Designing a minibinder for a RhoGAP domain

The surface covered by the binder was a largely helical face of a RhoGAP domain protein from Rhabditomorpha, where a hydrophobic groove lay beside an exposed methionine and scattered polar side chains. All structures and binding outcomes here came from computational prediction, and none was measured experimentally.

Target sequence: MEMQAERFPQLQLPWIETTLIDLLYESGARRTEGVPADPDQLMTTKARLDMFVVPVVHDPHVPAGLLKLWLRQLPEPLIPHNFYQRALSASENPAEVTRLIQMLPSTNQLVLAKLISCLQDLSREEVVAHTKMDVSNLAMVMAPNVLR

Starting binder, 88 residues: MKKLLVKAAILFKELNNKSWLDDLSKEERKAIKKAIKIAKKTGKKGDDKKLLKELKKKLKKNEKEIVKRVYLEVIFFAYLIETIKINQ

In silico complex, binder last:
């Protein structure tokens, strides 16, 4: 029990994921309809984050776009290539989805859990009333960036 | 009677925000836009067989594979969101 508790605080999410999710909330993601971010704003914000400078962002589409870009640029997809066909086969079976996630490397599970927690928060009925982005819409936007 | 191809075309047609298409490859975007157009023209009530016939007629083999594959990716991720939510 105690050894597992000590190891628990030592597991860390990538700084960029945590930062982009924080920026997403701070910029109003729960209250804003989904649209593509302005590419010029994306590039400017990315350049600052690459220098570890956290900018003030007023448009949630910017951190949302950067989160997607970060996921696409990972050397391996968050759901690694060798799990891809299994993921497609499991798509209509929630128990198989859960089993697949439990097989992922610990880091991938951690990153995925943070992402899914964010998407679950955004899928709440009160939030969807403002954003018009239900679970299907959120999945459509995010899935191409998570498995490929 | 319902096929993945029909389910995919209906889902893609009904989404509120089409900007996600910009995140797809050019080939994927082309195939999915084509499927949406076919679904819009064919109508939807009681016409799954007609929609399937039109999709098979008008989509190339690789375009059908793309449409089905992207649909399965989305459904997998949607179940992932729903599964964790159920366990909380």
């Amino acid at each position: 029990m105690e050894m597992q508790a000590e190891r628990f605080p030592q597991l860390q999410l990538p700084w960029i994921e945590t930062t982009l999710i924080d920026l997403l909330y701070e910029s109003g993601a729960r209250r804003t309809e989904g649209v593509p971010a302005d590419p010029d704003q994306l590039m400017t914000t990315k350049a600052r984050l690459d220098m570890f400078v956290v900018p003030v962002v007023h448009d949630p589409h910017v951190p949302a776009g950067l989160l997607k870009l970060w996921l696409r640029q990972l050397p391996e997809p968050l759901i690694p290539h060798n799990f891809y066909q299994r993921a497609l086969s499991a798509s209509e079976n929630p128990a198989e989805v859960t089993r697949l996630i439990q097989m992922l490397p610990s880091t991938n599970q951690l990153v995925l859990a943070k992402l899914i927690s964010c998407l679950q928060d955004l899928s709440r009925e009160e939030v969807v009333a403002h954003t018009k982005m239900d679970v299907s819409n959120l999945a459509m936007v995010m899935a191409p960036n998570v498995l490929r | 009677m319902k096929k993945l191809l029909v389910k995919a075309a209906i889902l893609f047609k009904e989404l509120n925000n089409k900007s996600w298409l910009d995140d797809l490859s050019k080939e994927e975007r082309k195939a999915i836009k084509k499927a949406i157009k076919i679904a819009k023209k064919t109508g939807k009530k009681g016409d799954d067989k007609k929609l399937l016939k039109e999709l098979k007629k008008k989509l190339k083999k690789n375009e059908k594979e793309i449409v089905k594959r992207v649909y399965l990716e989305v459904i997998f991720f949607a179940y992932l969101i729903e599964t964790i939510k159920i366990n909380q």

Each candidate was built from the working design, the best so far, and compared with it. Mutated residues always belonged to the binder, and their contact partners to the target.

1. The first candidate was K7T/Y79F/L80R. Lys7 had grazed Glu92, Tyr79 had rested against Ser91 and Glu92, and Leu80 had sat among Val97, Ile101, Leu112 and Ile116. Predicted affinity fell sharply, and the binder could not be placed reliably. Forcing a charged arginine into a hydrophobic pocket was the likeliest cause.

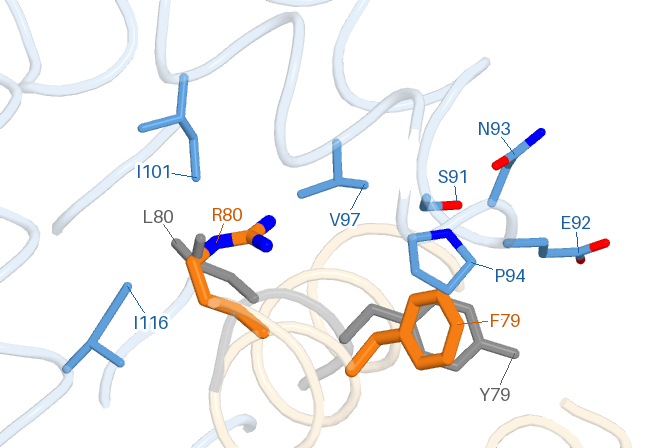
L80R and Y79F near target Ser91, Glu92, Val97, Ile101 and Ile116, with old side chains gray, new ones orange and target residues blue. Here and below, any dashes link polar atoms that lie close in one sampled model; the text follows the consensus of the predictions, so the two can differ.

2. In I75S/I86F, Ile75 had leaned on Ser91, while Ile86, in the binder's tail, had lacked a lasting partner. The pair was predicted to improve binding and became the working design. Ser75 only skimmed the target, but Phe86 reached Ile101, Leu112, Ala113 and Ile116. The ring plausibly helped by covering more hydrophobic surface, though neither mutation was tried alone.

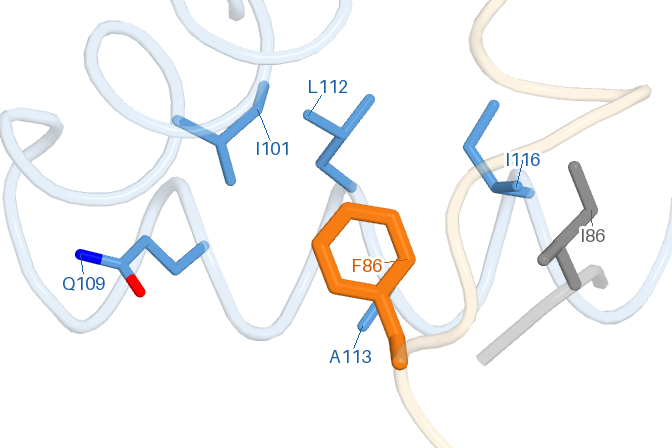
I86F near target Ile101, Leu112, Ala113 and Ile116, with the old binder laid onto the new pose.

3. N16D/F76Y/L80P altered Asn16, whose backbone had hydrogen-bonded to Asn137; Phe76, which had touched Ala87, Val97 and Leu147; and Leu80 in its pocket. It came out far behind in the prediction. Asp16 lost the bond, while Tyr76 and Pro80 stayed in the groove. Proline probably strained the binder's fifth helix, and the tyrosine hydroxyl may have suited its nonpolar surroundings poorly.

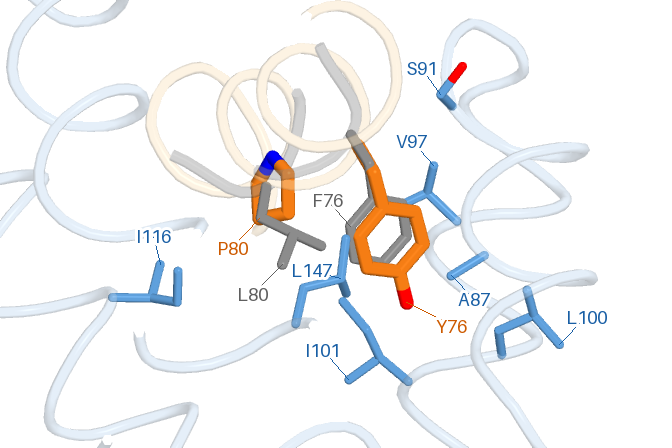
F76Y and L80P among target Ala87, Val97, Ile101, Ile116 and Leu147.

4. Next came L15E/F77Y. Leu15 had covered Ser136, Asn137 and Met140, and Phe77 had been enclosed by Ile116, Leu119, Ala139, Met142, Ala143 and Val146. The mutations were predicted to impair binding severely. Tyr77 kept those neighbours, and Glu15 hydrogen-bonded to Asn137 but approached the like charge of Asp134. Repulsion, a buried hydroxyl or both could have been responsible.

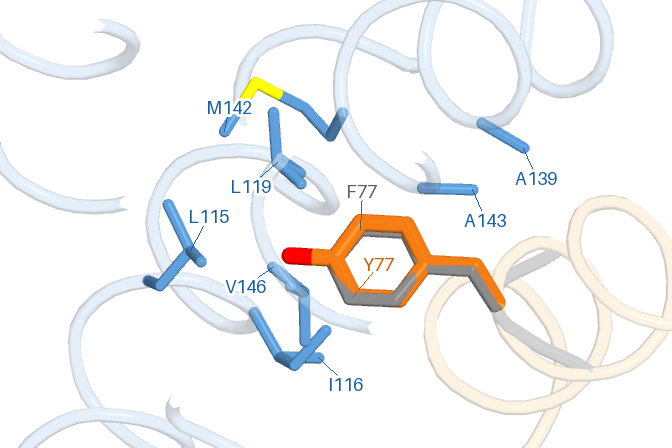
F77Y among target Ile116, Leu119, Met142 and Val146.

5. F12L/L15Q replaced two residues that had lain against Met140. Predicted affinity fell. Both replacements still touched the methionine, and Gln15 hydrogen-bonded to Asn137, but binder Asn16 lost its own bond there. The new polar contact apparently did not compensate for that loss and a less hydrophobic cover.

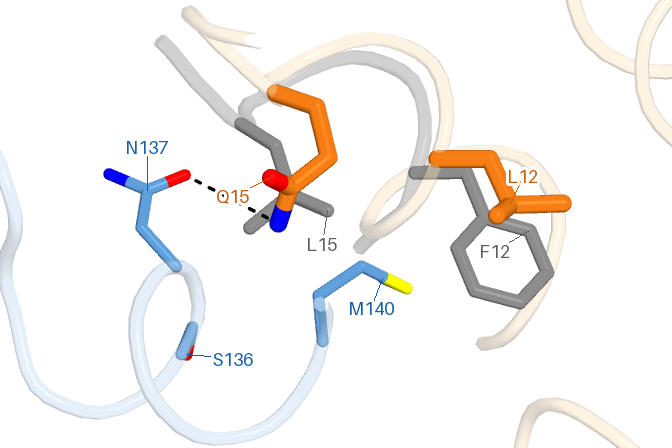
L15Q and F12L beside target Ser136, Asn137 and Met140.

6. L15I/I81V changed Leu15 on the Met140 patch and Ile81, which had nestled against Leu119, Gln120, Val135, Leu138 and Ala139. This candidate came out behind in the prediction. Ile15 retained its partners, whereas Val81 no longer reached Leu138 or Ala139, suggesting an underfilled pocket.

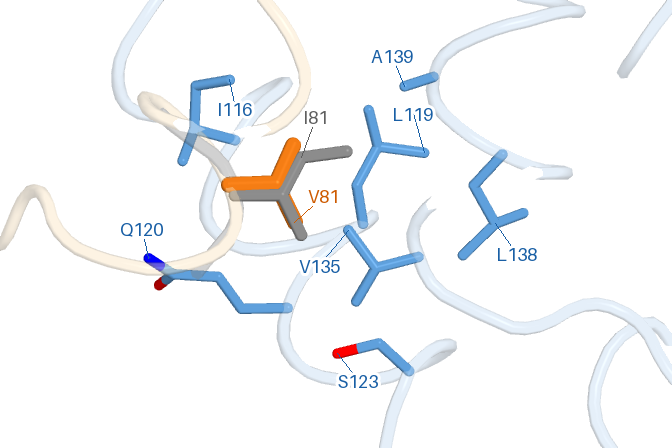
I81V among target Leu119, Val135, Leu138 and Ala139.

7. Before L72V/I84T, Leu72 had touched Leu88, and Ile84 had touched Val97 while its backbone bonded to Gln120. The pair was predicted to impair binding. Val72 still met Leu88, but Thr84 kept only the backbone bond. A smaller, more polar residue probably covered this edge of the groove less well.

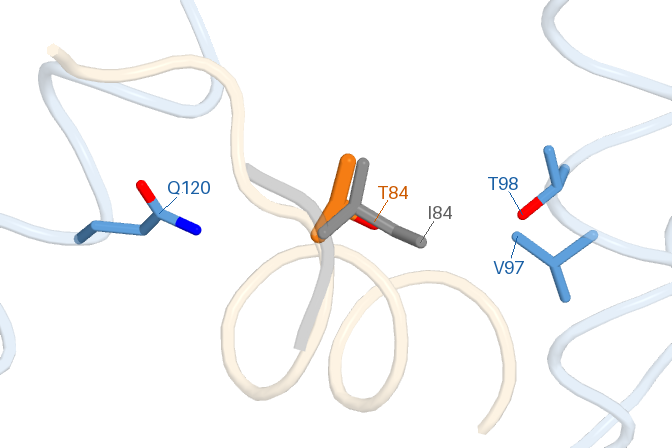
I84T near target Val97, Thr98 and Gln120.

8. L11G/R69K involved peripheral residues: Leu11 had brushed Ser136, and Arg69 had brushed target Tyr84 and Leu88. Predicted affinity dropped. Gly11 had no stable partner and Lys69 remained marginal, so these contacts explained little. Glycine may have destabilized the binder's first helix.

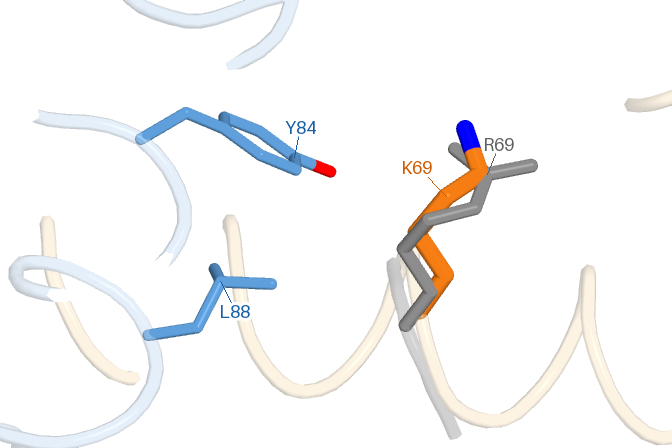
R69K beside target Tyr84 and Leu88.

9. N16F/I81L revisited Asn16, bonded through its backbone to Asn137, and Ile81, seated between Leu119 and Val135. It came out behind in the prediction. Phe16 preserved the bond and added contact with Lys132, while Leu81 gained Ile116 but lost Leu138. As with valine, the pocket may have fitted isoleucine's shape better.

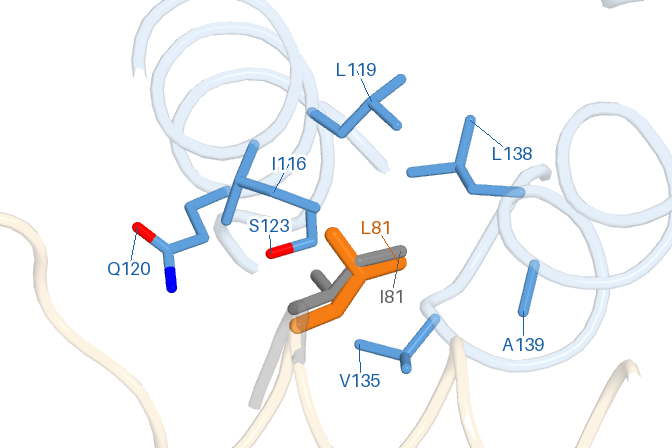
I81L among target Ile116, Leu119, Val135 and Leu138.

10. In N17H/D23K/E73D, Asn17 had lacked a consistent partner. Asp23 had formed a salt bridge with Lys68 and a backbone hydrogen bond to Arg72, and Glu73 had hydrogen-bonded to target Tyr84 while touching Leu88 and Leu147. Predicted affinity fell steeply. His17 stayed free, Lys23 lost both bonds, and the shorter Asp73 kept its bond but missed Leu88. Placing a positive charge beside two basic target residues was a likely contributor.

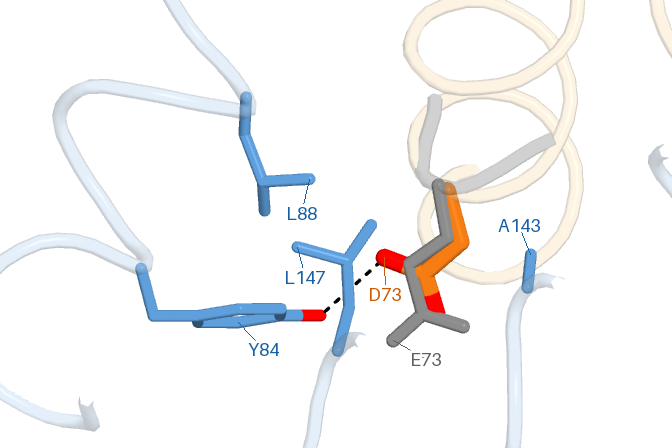
E73D near target Tyr84, Leu88 and Leu147.

11. R69T/E73H replaced the marginal Arg69 and Glu73, the hydrogen-bond partner of target Tyr84. It was predicted to impair binding greatly. Yet Thr69 still grazed the tyrosine, and His73 kept glutamate's contacts and added a bond to the Leu147 backbone. Binder Asn16 lost its bond to Asn137, but the local contacts did not explain so large a decline.

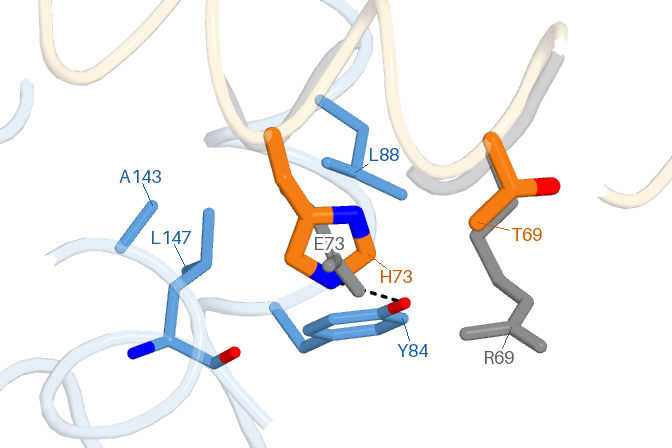
E73H and R69T near target Tyr84, Leu88 and Leu147.

12. V74T/F77E changed Val74, which had rested on Ala139 and Met140, and Phe77, enclosed by Leu119, Met142 and their neighbours. The candidate came out far behind in the prediction, with no dependable bound arrangement. Trading a buried ring for a carboxylate was probably very costly, since charges resist leaving water.

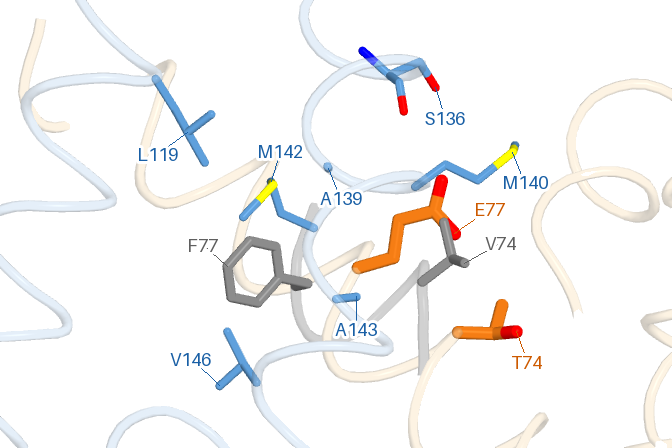
F77E and V74T near target Leu119, Ala139, Met140 and Met142.

13. L24Y/L72K/I84Y altered Leu24, which had touched Met140 and Pro144; Leu72, beside Leu88; and Ile84, in contact with Val97 and Gln120. Predicted affinity rose, and this became the working design. Tyr24 kept its partners and hydrogen-bonded to the Met140 backbone, Lys72 still lay along Leu88, and binder Tyr84 moved onto Ile101. Either tyrosine could have helped, as could closer contact between binder Asp23 and target Lys68 and Val141.

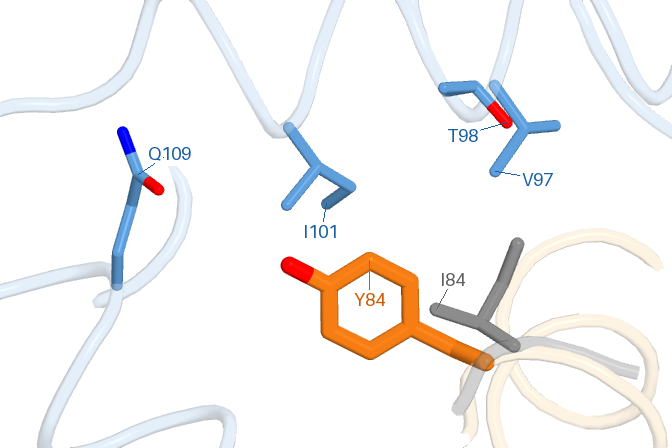
I84Y near target Val97, Thr98 and Ile101.

14. With S19W/E73M, the outgoing Ser19 had touched Met133, and Glu73 had bonded to target Tyr84. Predicted affinity was essentially unchanged, and the mutations were not kept. Trp19 spread over Gly34, Val35 and Pro36, Met73 shifted toward Ala143 and Pro144, and binder Arg69 took over the bond to the tyrosine. Gains and losses may have cancelled.

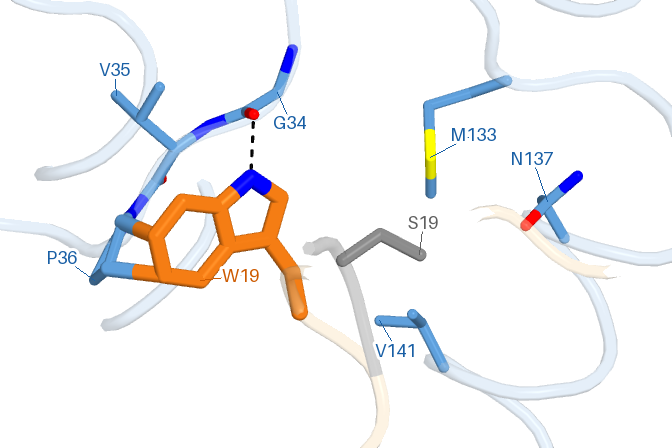
S19W beside target Gly34, Val35, Pro36 and Met133.

15. D23S/Y24L/V74S replaced Asp23, by then bonded to Lys68, Arg72 and Asn145; Tyr24, bonded to Met140; and Val74, against Ala139 and Met140. It was predicted to impair binding heavily. Ser23 made only glancing contact, Leu24 lost hold, and Ser74 kept just Met140. Leucine had engaged the target when Asp23 was present, so the aspartate may have anchored this stretch.

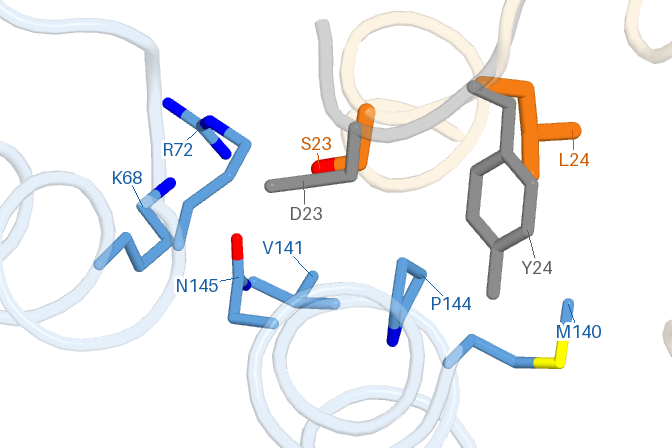
D23S and Y24L near target Lys68, Arg72, Met140 and Pro144.

16. L15M/E73H exchanged Leu15, over Ser136, Asn137 and Met140, and Glu73, against target Tyr84, Leu88 and Leu147. Predicted affinity declined. Met15 kept the same partners, while His73 left the tyrosine for Ala143 and Pro144. That lost bond was an incomplete explanation, since the earlier His73 candidate had kept it and also fared poorly.

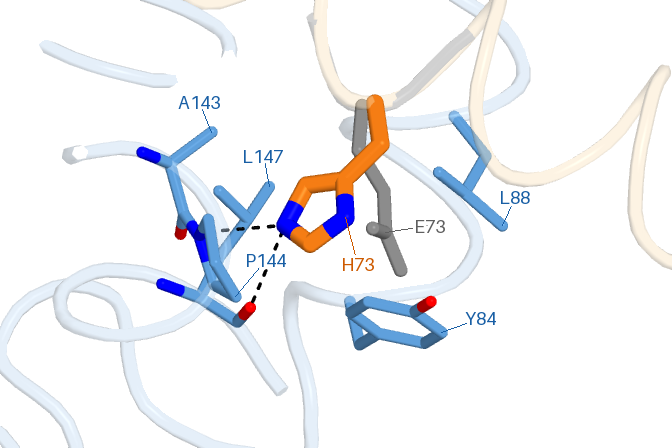
E73H near target Tyr84, Ala143, Pro144 and Leu147.

17. F12L/L15Q/E73I changed Phe12 and Leu15 at Met140, along with Glu73 at target Tyr84. It came out behind in the prediction. Gln15 again bonded to Asn137 as binder Asn16 let go, and Ile73 kept glutamate's neighbours without a hydrogen bond. F12L/L15Q had already lowered predicted affinity, so isoleucine's role remained unclear.

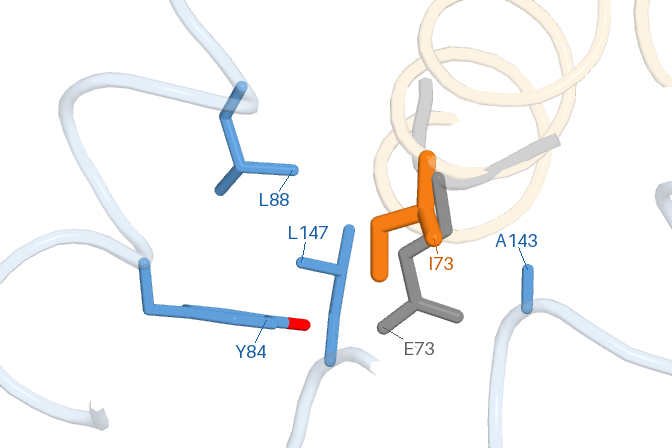
E73I near target Tyr84, Leu88 and Leu147.

18. In F12L/D23Y, Phe12 had touched Met140, and Asp23 had linked Lys68, Arg72 and Asn145. Predicted affinity fell a long way. Leu12 still met the methionine, but Tyr23 lay against Lys68, Arg72 and Pro144 without polar bonds, and binder Tyr24 lost its bond to Met140. As with lysine and serine, removing the negative charge seemed costly.

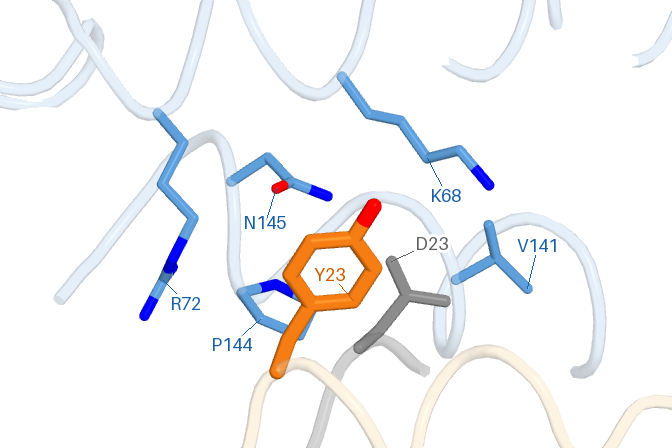
D23Y beside target Lys68, Arg72, Pro144 and Asn145.

19. E14G/L15I/Y24K altered Glu14, which had skimmed Asn137; Leu15, on the Met140 patch; and Tyr24, against Met140 and Pro144. The set was predicted to impair binding. Gly14 and Ile15 made much the same contacts, but Lys24 scarcely reached the target, and binder Asp23 lost its bond to Arg72. Losing the ring may have loosened this region, and glycine may have weakened the first helix.

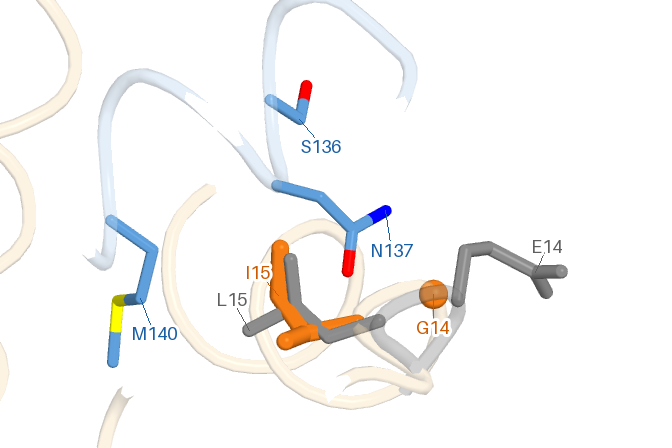
L15I and E14G near target Ser136, Asn137 and Met140.

The best design was candidate 13, which carried L24Y/L72K/I75S/I84Y/I86F. It came out far ahead of the starting binder in the prediction, with a confidently modelled interface.

Final binder: MKKLLVKAAILFKELNNKSWLDDYSKEERKAIKKAIKIAKKTGKKGDDKKLLKELKKKLKKNEKEIVKRVYKEVSFFAYLIETYKFNQ

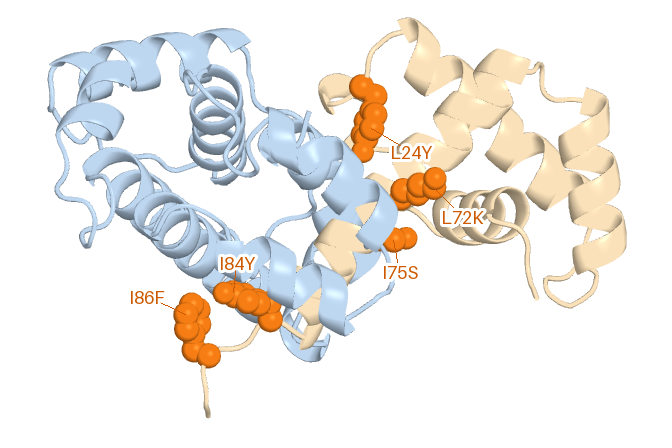
The final complex, with the target pale blue, the binder pale orange and side chains differing from the start shown as orange spheres.

Because mutations always came in groups, the preferences at single positions remained inferences. In the target's groove, the predictions favored hydrophobic side chains from the binder's fifth helix: Phe76, Phe77, Leu80 and Ile81. Aromatic tail residues at binder positions 84 and 86 extended that cover over target Ile101 and Ala113.

Around target Met140, the predictions favored binder Phe12, Leu15 and Val74, with Tyr24 supplying both a ring and a hydrogen bond. They also favored an acidic residue at binder position 23, facing target Lys68 and Arg72. Binder Glu73 suited target Tyr84, although a candidate with methionine there held level. The changes to avoid, according to the predictions, were charges or hydroxyls in the groove, proline in the fifth helix, reshaping binder Ile81, polar replacements for binder Leu15 and loss of binder Asp23.